Antibody Fv designs against a Roseobacteraceae helix-turn-helix transcriptional regulator

The surface this antibody covers runs along a helical stretch of the regulator and onto the neighboring strands and loops, mixing exposed hydrophobic side chains with charged ones. The target is a helix-turn-helix transcriptional regulator from Roseobacteraceae, possibly a single domain of it. All structures and outcomes described here are computed, not measured.

Target sequence: MQSATTAPAVPAHHSFARLPAAIDQSGLSRSTIYDLVQRGLFPPPIKAGPKLALWVRSEISAWCAAQIAGKSEDEIKALIVSLVEARKDAA

Starting Fv: VH: QVQLVESGAEVKKPGSSVKVSCKASGGLSSTDLYSWVRQAPGQGPEWMGGIPLIDRIPKYAPKFQGRVTITADDFAGTVYMELSSLRSEDTAMYYCAKSDPFTPRGAMDVWGKGTTVTVSS VL: QSVLTQPPSVSAAPGQKVTISCSGSSSNIGSYYVSWYQQLPGTAPKLLIYDNNKRPSGIPDRFSGSKSGTSATLGITGLQTGDEADYYCGTLDRSEIFGAVFGGGTKLTVL

The two are predicted to dock like this:
């Protein structure tokens, strides 16, 4: 039986990763993260300053869950769009 | 907005090398990707290579691999491109351009004015 | 040869509309976001459209972009004589090891 816990929400608190931590959490190489972001297949970072790019850790987790679930490329693109749109409501 | 200024025009003999600089107003941002793009007379732009400043590992178009070297100097706020073994076909306008590899995705949003390299005997 | 294919020229009268096509492959336009650049005579290229269909600040809404499959299109309405320029599409290409690729350019003449 499916329950509400099988459709988990993004965690209530937010935390950030710089690139090395995003590599560690995702299991992707630096070049793969660059490529997937540029293709719309990995969450893009927030540019918090001219020299500061931060990934939202819960978004990386959502991406990982989609990979575990075997989601298609189109489904992952849709996920990334929804994650970025959801940033507007984080305030 | 960042302004990019390339070094002055150069006339070179075949077989020599040229090194062009690109100074960024306000210095280099570690989140940016700097590219060198050339444009021969009457032709479209041709990407030569670039250097993402987050790791400073340059990437080169296969056509230029082995002849081009791209480096960056944070202290000088400057990116360099050196092209060796010059030929007449290398006569072109050379631009530096800046993009953010993450947002906007890969678009070159700032271009220098360009500098001419003329290769003639 | 440019990696992306554009018509070499287009023309239309002031006030009219043109479209400029850009044809690529699955390794470039099919995989990556498309940008468009305007190059006025004697000047450097200027970013006109990014992320397929978005305009930087200062670009009027009579410039538009779209992408479908392995092709992209730039639309220009309300043509003005100041729009005479070369227009280039650009994107990334997986076969060029994260390298940028461009179209050969389209010369727009406003008659």
């Amino acid at each position: 039986m499916q329950s509400a816990t099988t459709a988990p929400a993004v965690p209530a608190h937010h935390s950030f990763a710089r690139l090395p931590a995003a590599i560690d959490q995702s299991g992707l190489s630096r070049s793969t993260i660059y490529d997937l972001v540029q293709r719309g297949l990995f969450p893009p970072p927030i540019k918090a300053g001219p020299k500061l790019a931060l990934w939202v850790r819960s978004e990386i987790s959502a991406w990982c869950a989609a990979q575990i679930a075997g989601k298609s490329e189109d489904e992952i693109k849709a996920l990334i769009v929804s994650l970025v749109e959801a940033r507007k409501d984080a305030a | 907005q960042v302004q990019l200024v390339e070094s002055g025009a150069e006339v070179k003999k075949p077989g020599s090398s040229v090194k062009v600089s690109c100074k960024a107003s306000g210095g280099l941002s570690s989140t940016d990707l700097y590219s060198w793009v050339r444009q021969a007379p009457g032709q479209g732009p041709e990407w030569m290579g670039g250097i993402p400043l987050i790791d400073r590992i340059p990437k080169y178009a296969p056509k230029f691999q082995g002849r081009v070297t791209i480096t960056a100097d944070d202290f000088a706020g400057t990116v360099y491109m050196e092209l060796s073994s010059l030929r007449s076909e290398d006569t072109a306008m050379y631009y530096c351009a800046k993009s953010d590899p993450f947002t906007p995705r890969g678009a070159m949003d700032v271009w220098g004015k360009g500098t001419t390299v003329t290769v003639s005997s | 040869q440019s990696v992306l294919t554009q018509p070499p020229s287009v023309s239309a009268a002031p006030g009219q509309k043109v479209t400029i096509s850009c044809s690529g492959s699955s390794s470039n336009i099919g995989s990556y976001y498309v940008s468009w650049y305007q190059q006025l005579p004697g000047t450097a290229p200027k970013l006109l459209i990014y992320d397929n269909n978005k305009r930087p600040s200062g670009i009027p809404d009579r410039f538009s972009g779209s992408k479908s499959g392995t092709s992209a299109t730039l639309g220009i309405t309300g043509l003005q004589t100041g729009d005479e320029a070369d227009y280039y599409c650009g994107t990334l290409d997986r076969s060029e090891i994260f390298g940028a690729v461009f179209g050969g350019g389209t010369k727009l003449t406003v008659l």

HC and LC mark residues of the antibody's heavy and light chains, numbered sequentially along each chain. In the starting model, HC F102 lies against target Y34, V37, P45 and W55, and HC I54 against target L19 and Y34. Salt bridges join HC D55 to target R30, and HC D32 and D100 to target K47. CDR-H1 follows the loop at target P50 and K51, while the light chain covers target D35, Q38, R39 and G40. Each round mutates the template, meaning the best design so far, and is judged against it.

Round 1 changes LC S to D at position 31, in CDR-L1, and is predicted to be tolerated, with no real gain. The serine only grazes target R39. The aspartate forms a salt bridge with it but also comes near target E73, and the backbone hydrogen bond from HC P101 to target Q38 disappears. These costs may cancel the new ion pair. The template is unchanged.

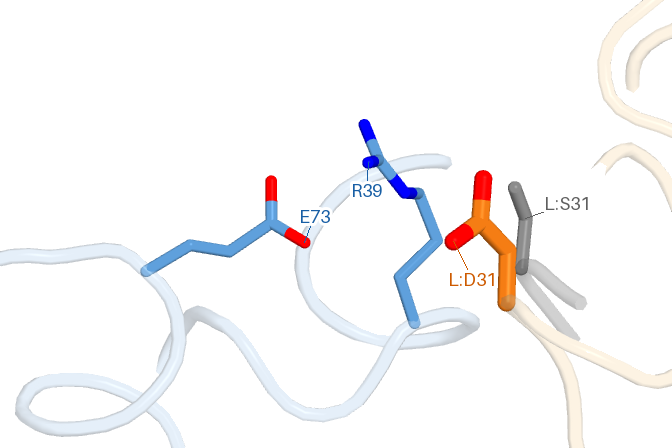
LC S to D at position 31 beside target R39 and E73, with the old side chain gray, the new one orange and target residues blue. Here and below, any dashes link polar atoms that lie close in one sampled model; the text goes by what most predictions agree on, which may be fewer bonds.

Round 2 combines HC T to I at position 31, D to W at position 100 and F to I at position 102, and is predicted to be severely damaging. No reliable pose emerges, so only the old contacts can be read: HC T31 against target K51, HC D100 paired with target K47, and HC F102 on the hydrophobic patch. Losing a charge partner and a broad aromatic face is a plausible cause, though the effects cannot be separated.

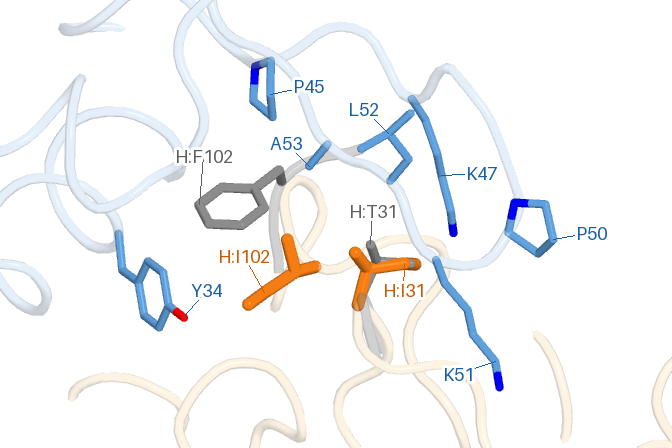
HC F to I at position 102 and T to I at position 31, overlaid on the template's pose near target Y34, P45, K47 and K51.

In round 3, HC I to F at position 54, HC D to G at position 100 and LC Y to W at position 32 are together computed to be strongly unfavorable. Again the complex cannot be modelled with confidence. Glycine cannot pair with target K47, and the larger rings may not fit where HC I54 meets target L19 and Y34, or where LC Y32 meets target D35, Q38 and R39.

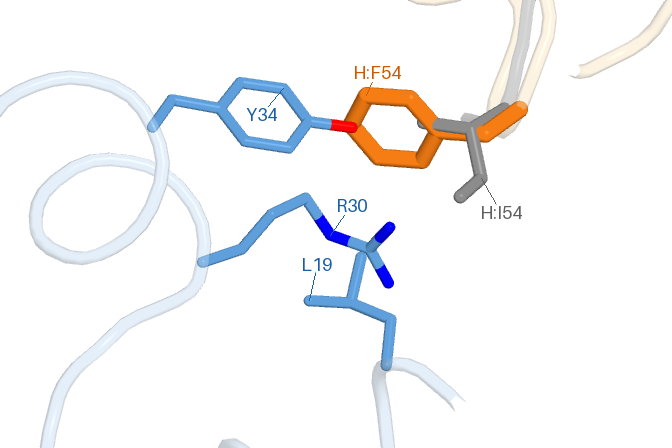
HC I to F at position 54, overlaid on the template's pose with target L19, R30 and Y34.

Round 4 tests LC Y to D at position 32 alone, which is predicted to be highly damaging. The tyrosine hydrogen bonds to target D35 and rests against target Q38 and R39, while the variant has no dependable pose. Aspartate probably fails to replace the ring's packing and brings a negative charge toward target D35. Because the mutation stands alone, it is direct evidence that this CDR-L1 position matters in the model.

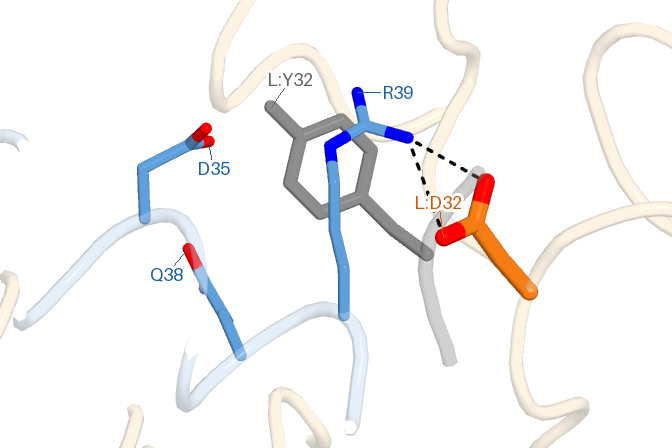
LC Y to D at position 32, with target D35, Q38 and R39.

Round 5 pairs LC S to L at position 31 with LC I to L at position 97, and the computed result is essentially neutral. LC L31 is as marginal to target R39 as the serine. In CDR-L3, LC L97 reaches target S31 and Y34, where the isoleucine makes no consistent contact. The added packing brings no net benefit in this pairing, and neither mutation is kept.

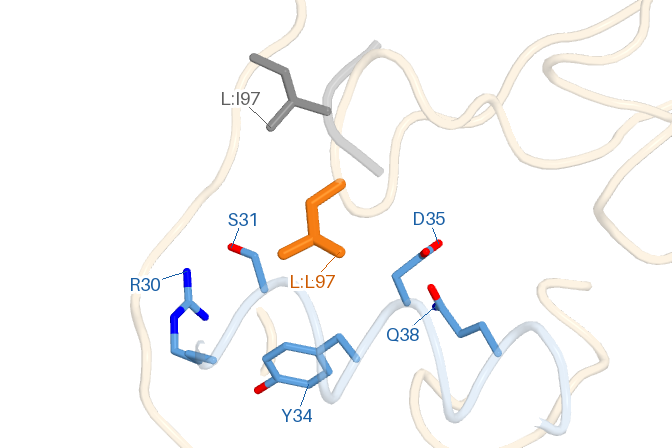
LC I to L at position 97, with the old binder overlaid on the new pose near target S31, Y34 and D35.

Round 6 brings together HC L to I at position 53, HC P to M at position 101 and LC I to L at position 97, a set computed to be favorable. HC position 53 has no lasting target contact before or after. HC M101 keeps the proline's backbone hydrogen bond to target Q38 and adds packing on target Y34, and LC L97 settles against target S31, Y34 and D35. Elsewhere, HC D55 gains packing on target Y34, HC S30 hydrogen bonds to the backbone of target L52, and framework HC D74 pairs with target K51, although HC R105 slips off target Q38. Fuller enclosure of target Y34 is a reasonable explanation, but no single mutation can claim the gain. All three enter the template.

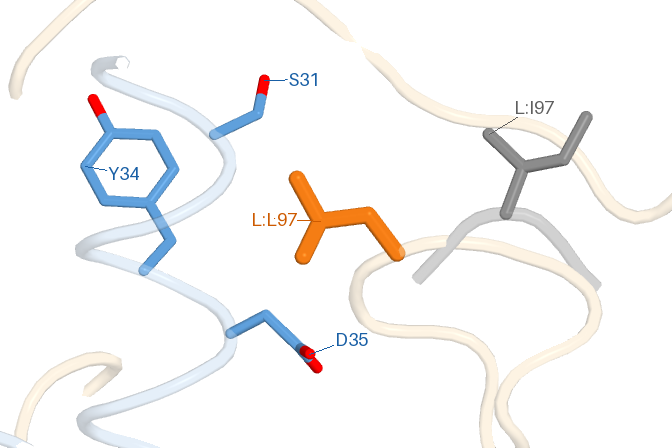
LC I to L at position 97, with target S31, Y34 and D35.

For round 7, HC S to Y at position 29 and LC G to R at position 99 are jointly predicted to be advantageous. The tyrosine gives up the serine's hydrogen bond to the backbone of target P50 but still lies against that proline, a common arrangement for an aromatic ring. Neither residue at LC position 99 holds a target contact, and HC R105 returns to target Q38. These shifts do not reveal which mutation helps. Both are carried forward.

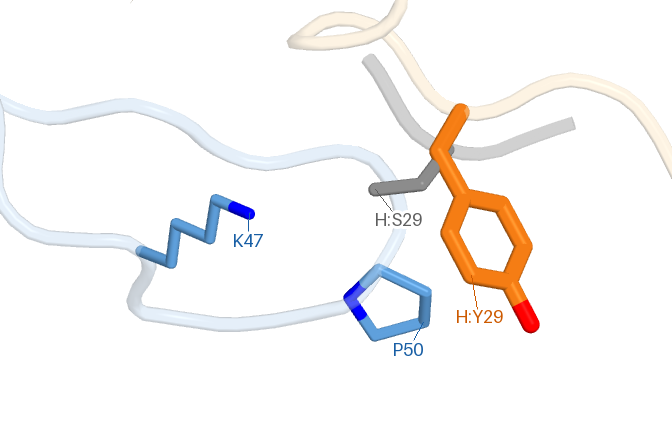
HC S to Y at position 29, with target K47 and P50.

Round 8, HC P to T at position 104, is computed to be favorable. Neither side chain engages the target consistently, so direct contacts do not explain the gain. Replacing proline may let CDR-H3 settle differently, and LC Y33 does recover packing on target G40. The threonine joins the template.

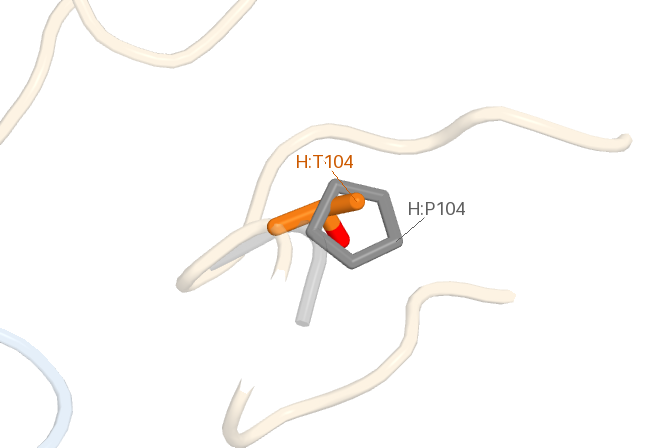
HC P to T at position 104, with no target residue close enough to be drawn.

LC A to Q at position 100, in round 9, is predicted to be tolerated without improving the design. This CDR-L3 position has no stable contact with the target in either form, which fits the flat result. The alanine stays.

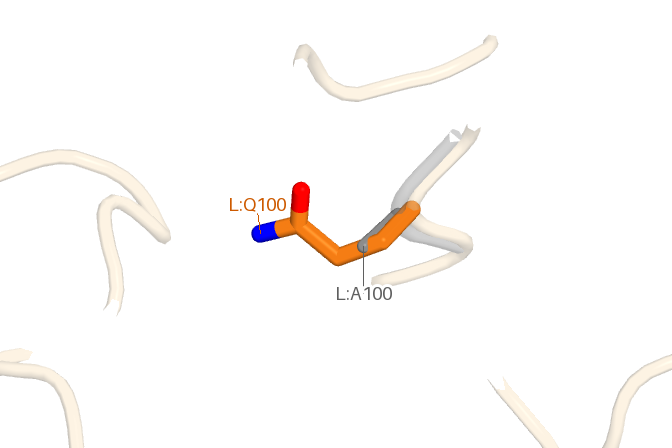
LC A to Q at position 100, with no target residue near enough to show.

Round 10 changes HC Y to N at position 29 and makes little computed difference. Asparagine rests on target P50 as tyrosine does, so an aromatic ring appears unnecessary here, a caution against crediting the ring for round 7. The template keeps its tyrosine.

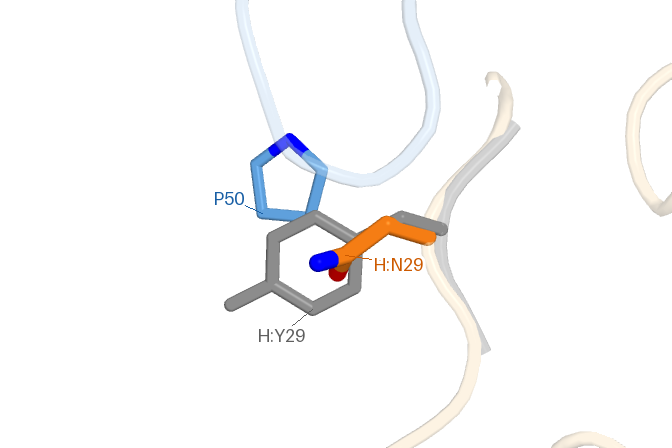
HC Y to N at position 29, beside target P50.

Round 11 makes HC S to R at position 30 and HC D to S at position 100, and is computed to be very unfavorable. No trustworthy pose is found. In the template, HC S30 fits closely along the target loop, hydrogen bonding to the backbone at target P50 and L52 and touching target K51. Arginine may be too large there and adds positive charge near target lysines, just as the HC D100 salt bridge to target K47 is removed. Either could be responsible.

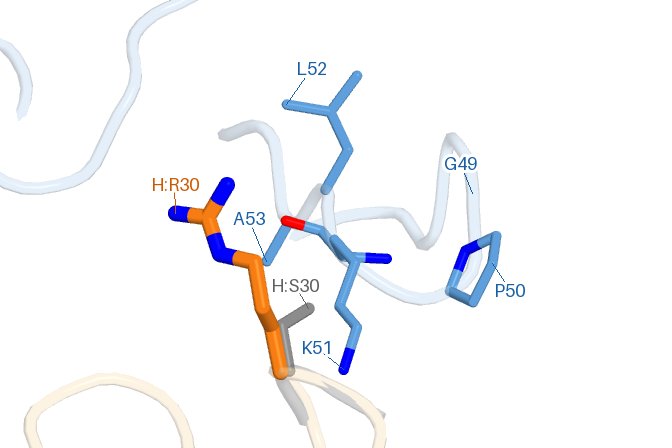
HC S to R at position 30, overlaid on the template's pose along target G49, P50, K51, L52 and A53.

In round 12, HC D to Y at position 100, HC F to L at position 102 and LC L to I at position 97 are predicted to be severely damaging. The variant cannot be placed reliably. It lacks the charge partner for target K47, the ring that spans target Y34, V37, P45 and W55, and the leucine on target S31, Y34 and D35. Isoleucine at LC position 97 is compatible with a pose in the starting design, so suspicion falls mainly on the heavy-chain pair.

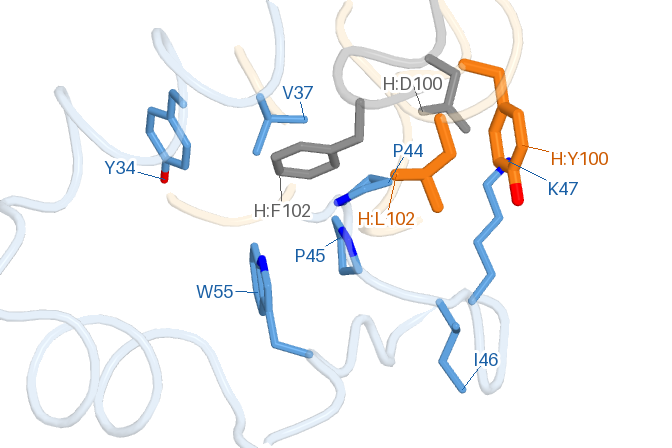
HC F to L at position 102 and D to Y at position 100, overlaid on the template's pose near target Y34, V37, P45, K47 and W55.

Round 13 joins HC Y to V at position 29 with LC R to T at position 94 and LC L to R at position 97, and is computed to be unfavorable. Valine only brushes target P50. Threonine removes a positive charge from beside target R39 but scarcely reaches that residue. LC R97 still touches target S31 and D35, yet leaves target Y34. The lost packing may outweigh any relief of repulsion, and the template stands.

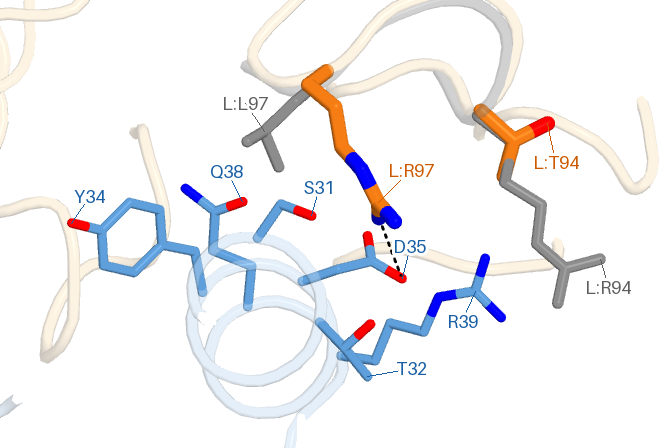
LC L to R at position 97 and R to T at position 94, near target S31, Y34, D35, Q38 and R39.

Round 14, HC L to Q at position 28 with HC I to W at position 54, is predicted to be strongly damaging. HC Q28 loses the leucine's backbone hydrogen bond to target K51 and only skims target P50. HC W54 retains packing on target L19 and Y34 and adds a hydrogen bond to the latter. However, neighboring HC D55 loses its packing on target R30 and Y34 and its own hydrogen bond to that tyrosine. The bulky indole may displace its neighbor, though the CDR-H1 change could also contribute.

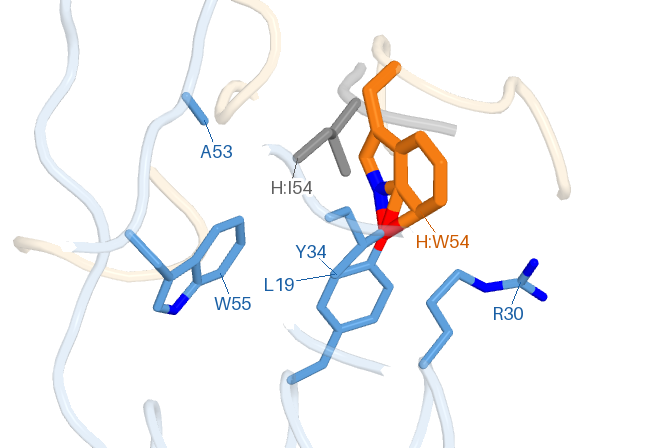
HC I to W at position 54, among target L19, R30, Y34, A53 and W55.

HC Y to R at position 29 and HC D to G at position 55 make up round 15, computed to be highly unfavorable. The model yields no convincing complex. Glycine removes the side chain that pairs with target R30 and hydrogen bonds to target Y34, while arginine replaces the ring on target P50 with a positive charge close to target lysines. The lost aspartate is a likely contributor, but it is not tested alone.

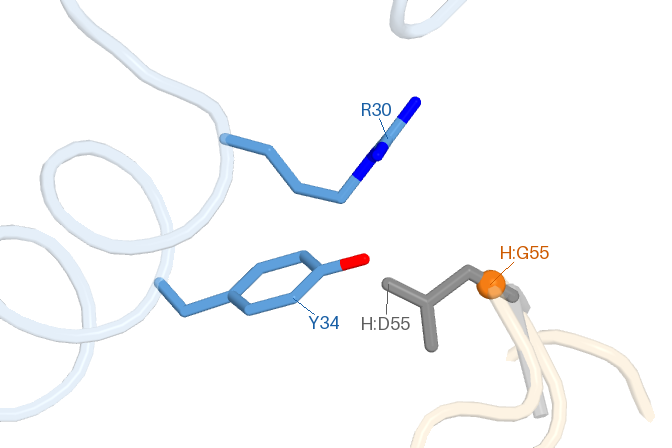
HC D to G at position 55, overlaid on the template's pose with target R30 and Y34.

Round 16 introduces HC I to L at position 54, LC Y to P at position 32 and LC F to L at position 98, which are predicted to be very damaging. HC L54 keeps target L19 but trades target Y34 for W55. LC P32 loses the hydrogen bond to target D35 and hardly meets target R39. LC L98 only grazes target Q38, whereas phenylalanine covers target Y34 and Q38, and LC Y33 leaves target G40. The light chain's hold on the helix seems to loosen, consistent with round 4.

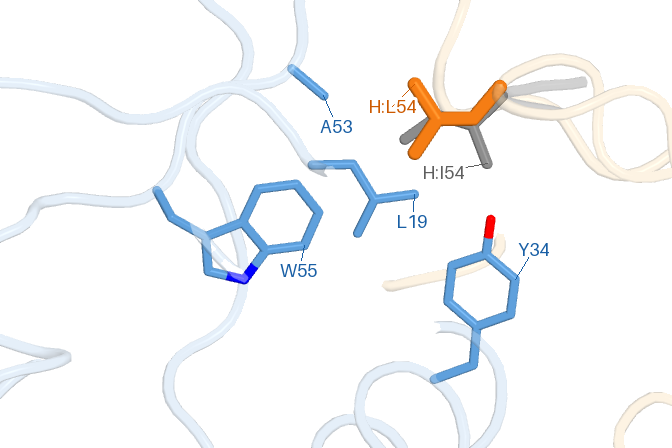
HC I to L at position 54, with target L19, Y34, A53 and W55.

The best design overall is the template from round 8, predicted to be far better than the start and modelled with a confident interface. It carries HC Y29, I53, M101 and T104, and LC L97 and R99.

Final Fv: VH: QVQLVESGAEVKKPGSSVKVSCKASGGLYSTDLYSWVRQAPGQGPEWMGGIPIIDRIPKYAPKFQGRVTITADDFAGTVYMELSSLRSEDTAMYYCAKSDMFTTRGAMDVWGKGTTVTVSS VL: QSVLTQPPSVSAAPGQKVTISCSGSSSNIGSYYVSWYQQLPGTAPKLLIYDNNKRPSGIPDRFSGSKSGTSATLGITGLQTGDEADYYCGTLDRSELFRAVFGGGTKLTVL

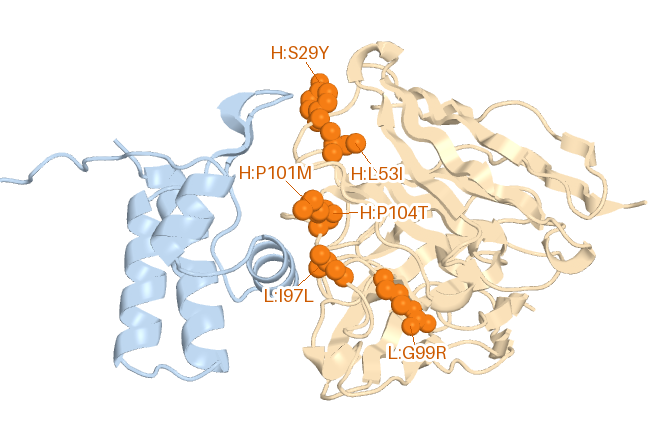
The final complex, with the target pale blue, the binder pale orange and side chains that differ from the start as orange spheres.

The predictions favor a binder that surrounds target Y34 with hydrophobic side chains: HC I54, M101 and F102, and LC L97 and F98. HC F102 also spans target V37, P45 and W55. Around this core, they favor acidic partners for the target's basic residues, with HC D55 at target R30, HC D100 at target K47 and HC D74 at target K51. They also favor a small polar residue at HC position 30 along the target loop, and tyrosine at LC position 32 against target D35, Q38 and R39. HC position 29 accepts tyrosine or asparagine, and threonine is preferred to proline at HC position 104 despite lying off the interface.

The clearest change to avoid is aspartate in place of LC Y32. Every variant that replaces HC I54, D55, D100 or F102 also fares much worse in the predictions, although each carries other mutations, so the individual importance of those residues remains an inference. A new salt bridge at the rim, next to a like charge, brings no predicted benefit.